Changing a minibinder against small nuclear ribonucleoprotein G

The binder covers a surface of small nuclear ribonucleoprotein G, from Dikarya, that runs from a hydrophobic loop to the edge of a β-sheet, with charged residues along the way.

Target sequence: MSKAAAPDLKKYLDKQVFVQLNGSRKVYGVLRGYDIFLNIVVEDAYEEKSTGEKAPIGSAAIRGNSVIMIEALDKIA

The starting design is a 90-residue minibinder: PKTEIEKIQEILEKYKKGEKLTEDEAKFAVRAMKDMANQWKRLYEKIEKGEKVPMIDLDPKEAKEEILERAELFEEIYKLLKEYLEKLQQ

Modelled complex:
């Protein structure tokens, strides 16, 4: 299921992305890296809290098993 | 159509099973492993410079350790595949 929703991460490299995490958590940032386990690295990132408040988190690593969806924001804009 | 990650996973599985890789397959995997090692190394370097780099759901000490483990893992795989590629090119 989640693999079918996982995009080709190469296309998203160096682009602004939205990352939906488990537990209704959301991260925005620039995709800078990924690996064969679908772990990802984002920069200039911030986490959106349930209140809508965005907290900057700088560079962050995200475990692949926590990722529900990744979407390119540049394509949408 | 296979994603880059799916192609890499297949090549690594062939390598683990002792199946022969073509030179193109080995080159592709070597580059991919080096890129992945470099991404984790760059993140580790930021931590060494004093930047706080969270790993979601880990405290800072656990995050630093896990980031280093991943950098070392991909570097080791890179070295093994590079040696394999060098033998193919002899």
């Amino acid at each position: 299921m989640s693999k079918a929703a996982a995009p080709d991460l190469k296309k998203y490299l160096d682009k602004q992305v939205f990352v939906q995490l488990n537990g209704s958590r959301k991260v925005y940032g620039v995709l800078r890296g990924y690996d064969i386990f679908l772990n990802i690295v984002v920069e200039d990132a911030y986490e959106e809290k349930s209140t809508g408040e965005k907290a900057p988190i700088g560079s962050a690593a995200i475990r692949g098993n926590s990722v529900i969806m990744i979407e390119a924001l540049d394509k949408i804009a | 159509p296979k994603t880059e990650i799916e192609k890499i996973q297949e090549i690594l599985e062939k390598y683990k099973k002792g199946e022969k890789l073509t030179e193109d397959e080995a080159k592709f995997a070597v580059r991919a492993m080096k890129d992945m090692a470099n991404q984790w190394k760059r993140l580790y370097e930021k931590i060494e410079k004093g930047e706080k780099v969270p790993m979601i759901d880990l405290d800072p000490k656990e995050a630093k350790e896990e980031i280093l483990e991943r950098a070392e893992l991909f570097e080791e795989i890179y070295k093994l595949l590079k040696e394999y590629l060098e033998k193919l090119q002899q």

All structures and effects on binding described here are computed predictions, not measurements.

At the start, three binder helices surround target I36 and F37, while a short binder strand pairs with the target backbone at A61. Each round makes two changes to the best design so far. Residues belong to the binder unless marked as the target's.

Round 1, M33→V/K46→Y, is expected to hurt binding badly. In the second helix, M33 only grazes target I36, whereas K46 forms a salt bridge with target E43 that neutral tyrosine cannot make. That loss is a plausible cause, although the variant cannot be placed reliably on the target.

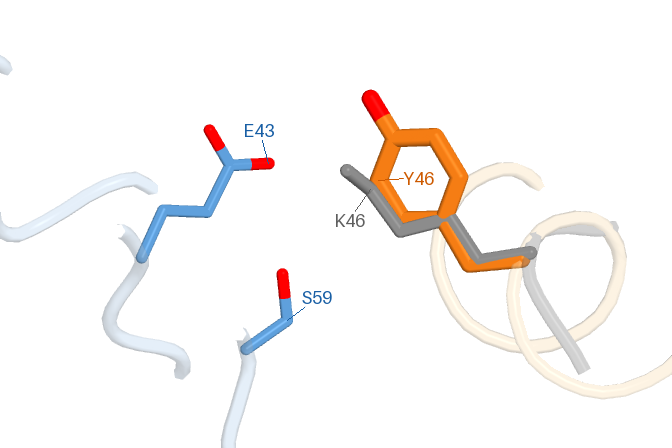
K46→Y is overlaid on the earlier pose near target E43 and S59, with the old side chain gray, the new one orange and target residues blue. The close-ups each come from a single predicted structure, whose polar contacts are dashed; the text goes by what most predictions agree on, which may be fewer bonds.

Round 2 brings W40→M/V53→T, also expected to hurt greatly. W40, in the second helix, hydrogen-bonds to target D35 and lies against target N39, V41 and A61; V53, in the strand, touches target S59. No dependable binding mode emerges, perhaps because methionine lacks tryptophan's broad ring and hydrogen-bond donor.

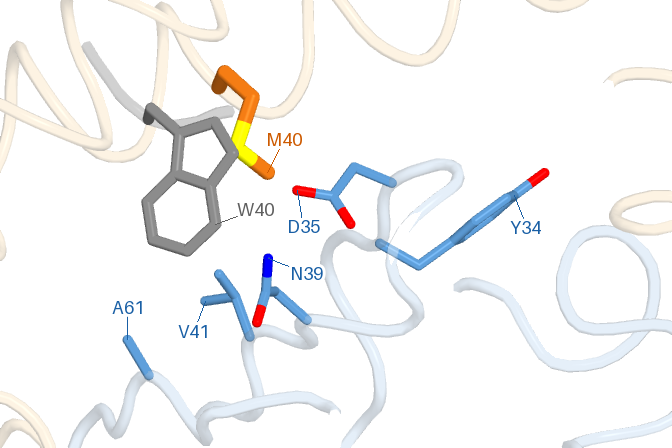
W40→M is shown with target D35, N39, V41 and A61.

In round 3, I5→M/L58→E is expected to hurt. In the first helix, I5 nestles among target L9, Y34, I36 and L38. Methionine reaches target D35 but leaves both leucines, and neighboring E4 loses its hydrogen bond to target Y34. The loop's new E58 forms a salt bridge with target R63, apparently too little to compensate.

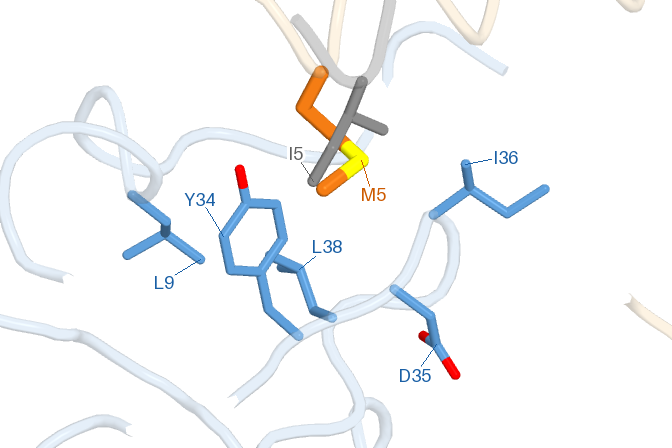
I5→M is shown among target L9, Y34, I36 and L38.

Round 4, E69→K/L81→M, is expected to make little difference and is not kept. Neither third-helix position holds a steady target contact before or after. Elsewhere, D57 gains a hydrogen bond to target S66, while E66 loses its salt bridge with target R63.

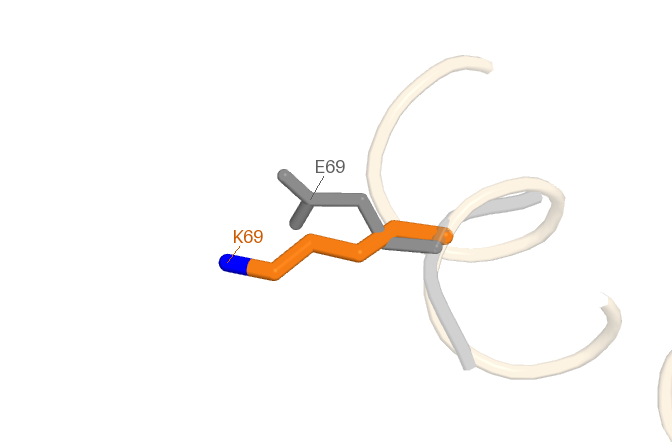
E69→K is shown with no target residue close enough to draw.

E6→R/K46→I, in round 5, is expected to hurt severely. E6, in the first helix, has no lasting target contact, while isoleucine at 46 removes the charge that pairs with target E43. The variant's placement is uncertain, but suspicion again falls on position 46.

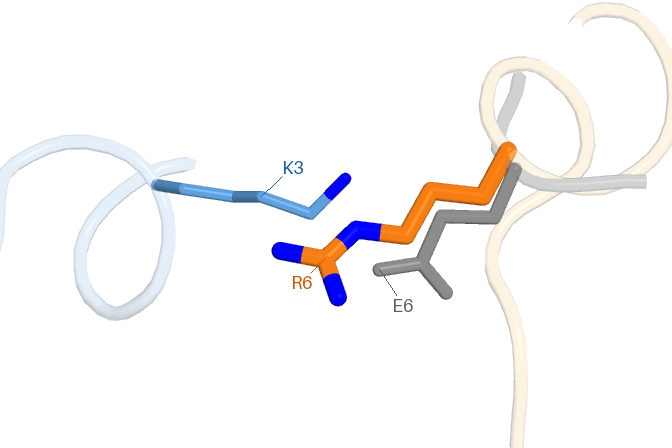
E6→R is overlaid on the earlier pose near target K3.

A heavy cost is also expected from L12→F/K46→F in round 6. L12, in the first helix, only brushes target I36, and phenylalanine at 46 cannot form a salt bridge. Without a trustworthy complex, extra bulk at 12 cannot be separated from lost charge at 46.

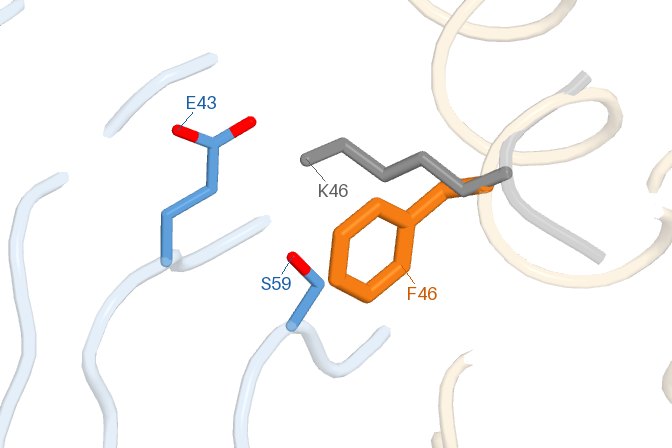
K46→F is overlaid on the earlier pose beside target E43 and S59.

Round 7 tries E4→M/K52→Q, which is expected to hurt. E4 rests against target K10 and hydrogen-bonds to target Y34, while loop residue K52 scarcely reaches target I57 and S59. The new contacts are uncertain, but methionine probably suits a lysine and a tyrosine hydroxyl less well than glutamate does.

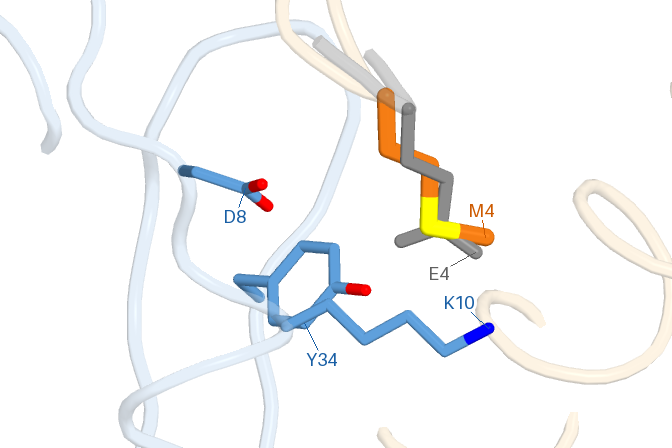
E4→M is shown with target D8, K10 and Y34.

In round 8, R42→K/V53→A is expected to hurt as well. Position 42, in the second helix, gives up a faint contact with target R32. Alanine still touches target S59, but P54 loses target A60 and L73 loses target F37. Valine favors strands more than alanine does, so the strand may loosen.

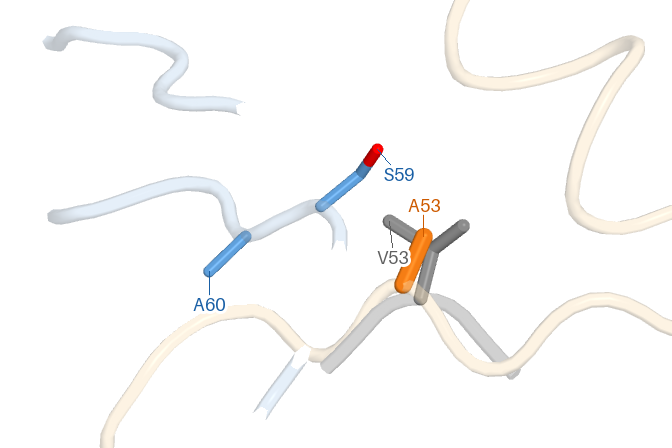
V53→A is shown beside target S59 and A60.

Round 9, K52→E/R70→E, is expected to hurt. Position 52 loses its light touch on the target. R70, in the third helix, sits near the similarly positive target R63, but glutamate lands near the negative target D35. One repulsion seems to replace another, and a hydrogen bond gained between D57 and target S66 does not rescue the variant.

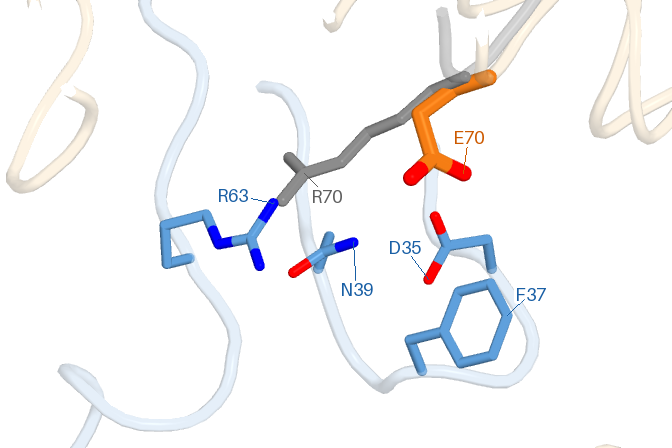
R70→E is shown with target D35, F37, N39 and R63.

With I5→K/E66→L, round 10 is expected to hurt sharply. Lysine brings a charge to the hydrophobic patch that I5 occupies, and leucine removes the third helix's salt bridge with target R63. Either could explain why no convincing complex is predicted.

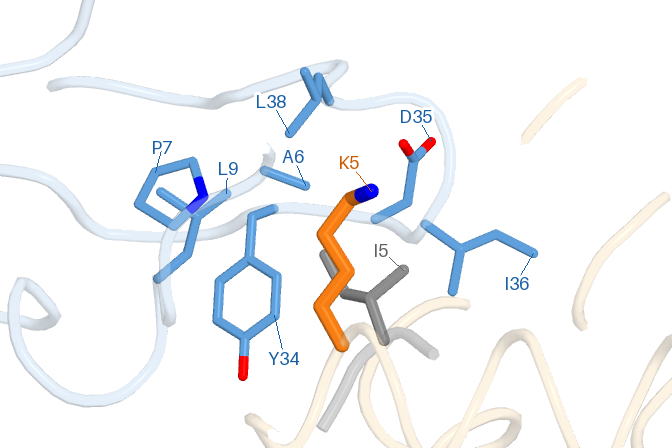
I5→K is shown among target L9, Y34, I36 and L38.

Round 11, V53→R/E66→M, is likewise expected to hurt a great deal. It replaces the compact valine against target S59 and again removes the partner of target R63, leaving the binding mode unresolved. That salt bridge disappears without penalty in round 4, so its loss alone may not be the explanation.

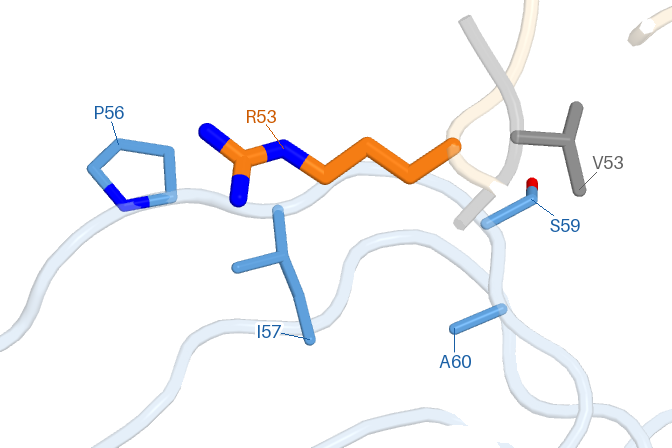
V53→R is shown with target P56, I57, S59 and A60.

In round 12, L12→Q/K46→H is expected to hurt badly. Glutamine puts a polar group near target I36, and histidine, shorter than lysine and mostly neutral, is probably a poor partner for target E43. As with the other K46 replacements, no reliable placement results.

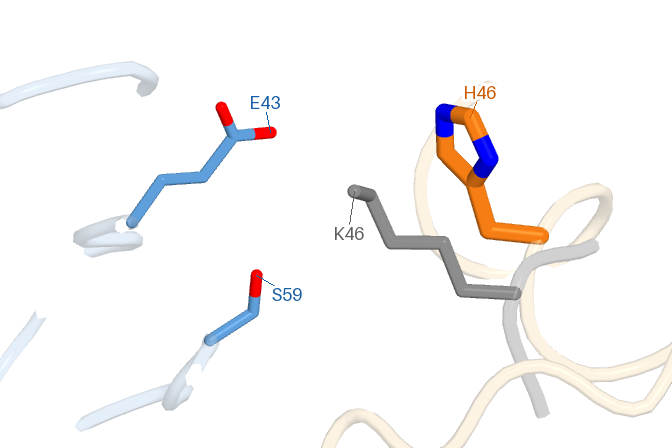
K46→H is shown beside target E43 and S59.

Round 13, I5→V/R70→L, is expected to help greatly, and replaces the starting design as the best design so far. Valine lets go of target L9 but keeps target Y34, I36 and L38. L70 settles against target F37, plausibly trading repulsion from target R63 for hydrophobic packing. Elsewhere, E4 gains a backbone hydrogen bond to target D8, L12 meets target I36, and D57 hydrogen-bonds to target S66. Neither change is tested alone, and both carry forward.

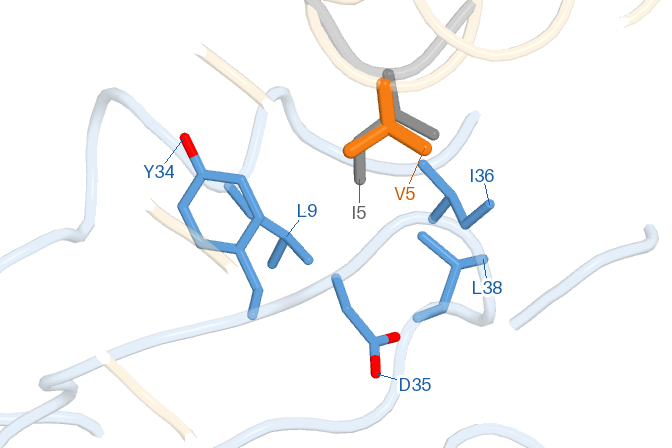
I5→V is shown among target L9, Y34, I36 and L38.

Against this new design, round 14's V5→L/I8→Q is expected to hurt severely. V5 and I8 both press on target I36 from the first helix. The variant has no well-defined position on the target; leucine may fit poorly, or glutamine may be too polar for this patch.

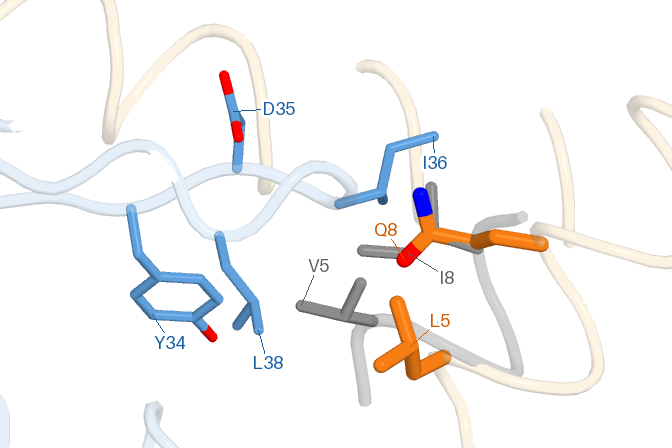
V5→L/I8→Q is shown with target Y34, D35, I36 and L38.

Round 15 makes K52→V/L70→V, with a large loss expected. K52 only skims target S59, while L70 leans on target F37. A shorter valine might not reach that ring, though the modelled complex is too uncertain to confirm it.

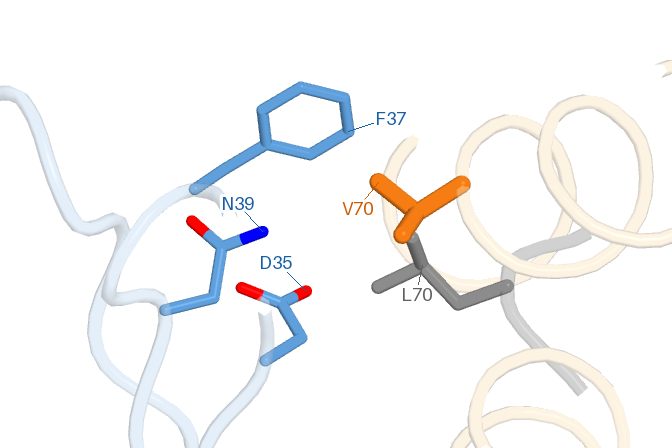
L70→V is shown near target D35, F37 and N39.

In round 16, M36→R/P54→Y is expected to hurt. In the strand, tyrosine adds contact with target I57 and a backbone hydrogen bond with target S59. In the second helix, arginine hydrogen-bonds to the backbone of target Y34 but abandons methionine's contact with target I36. L12 also loses target I36, and W40 loses target A61, so lost packing may outweigh the strand's gains.

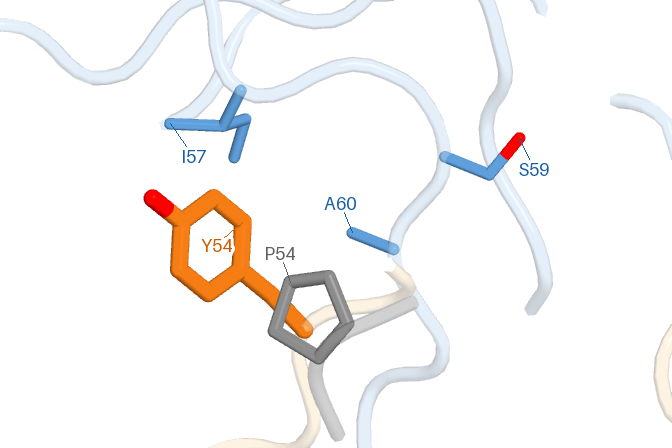
P54→Y is shown with target I57, S59 and A60.

Round 17, D35→N/P54→V, is expected to help substantially, and both changes are kept. Binder position 35, in the second helix, has no steady target contact either way, so contacts reveal no role for it. Valine retains proline's contacts with target A60 and A61, touches target I57 and adds a backbone hydrogen bond with target S59. K52 now engages target P56, I57 and G58, although D57 loses its bond to target S66. Unlike proline, both valine and tyrosine have a backbone NH, which probably extends the strand pairing. Their opposite outcomes may reflect side-chain shape or the accompanying changes.

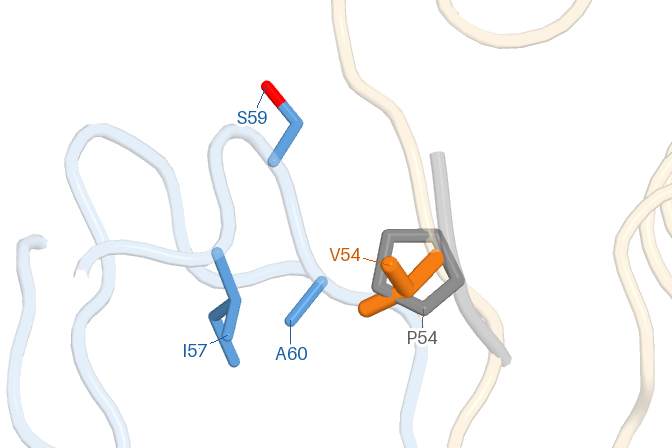
P54→V is shown with target I57, S59 and A60.

The best design overall carries I5→V/D35→N/P54→V/R70→L. It has a confidently modelled interface and is predicted to bind far better than the start.

Its sequence is: PKTEVEKIQEILEKYKKGEKLTEDEAKFAVRAMKNMANQWKRLYEKIEKGEKVVMIDLDPKEAKEEILELAELFEEIYKLLKEYLEKLQQ

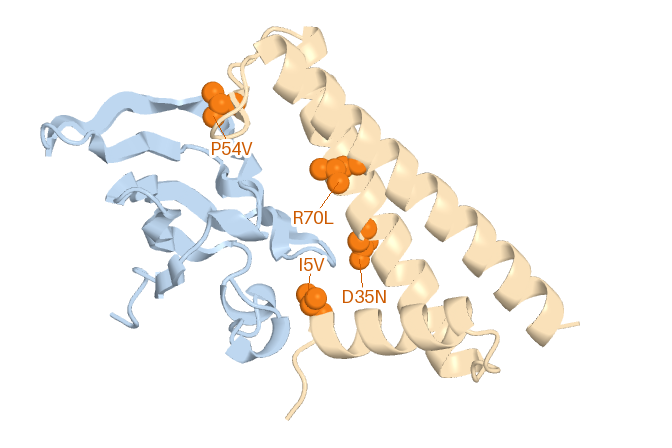
The whole complex shows the target in pale blue and the binder in pale orange, with side chains that differ from the start as orange spheres.

For this target, the predictions favor a hydrophobic cover over the loop: V5, I8, L12 and M36 around target I36, and L70, L73 and F74 against target F37. Beside it, W40 supplies a broad ring and a hydrogen bond to target D35. They also favor a strand whose backbone can pair with target S59 and A61, with valine at 54. Around the edges, the favored design keeps E4 near target K10 and Y34, and pairs K46, D57 and E66 with the opposite charges of target E43, R25 and R63, respectively.

Because changes come in pairs, single-position lessons remain inferences. The most consistent warning is against replacing K46. The predictions also discourage removing W40 or E66, placing either charge at 70, and putting polar or charged side chains at 5, 8 or 36, where the binder meets the target's hydrophobic loop.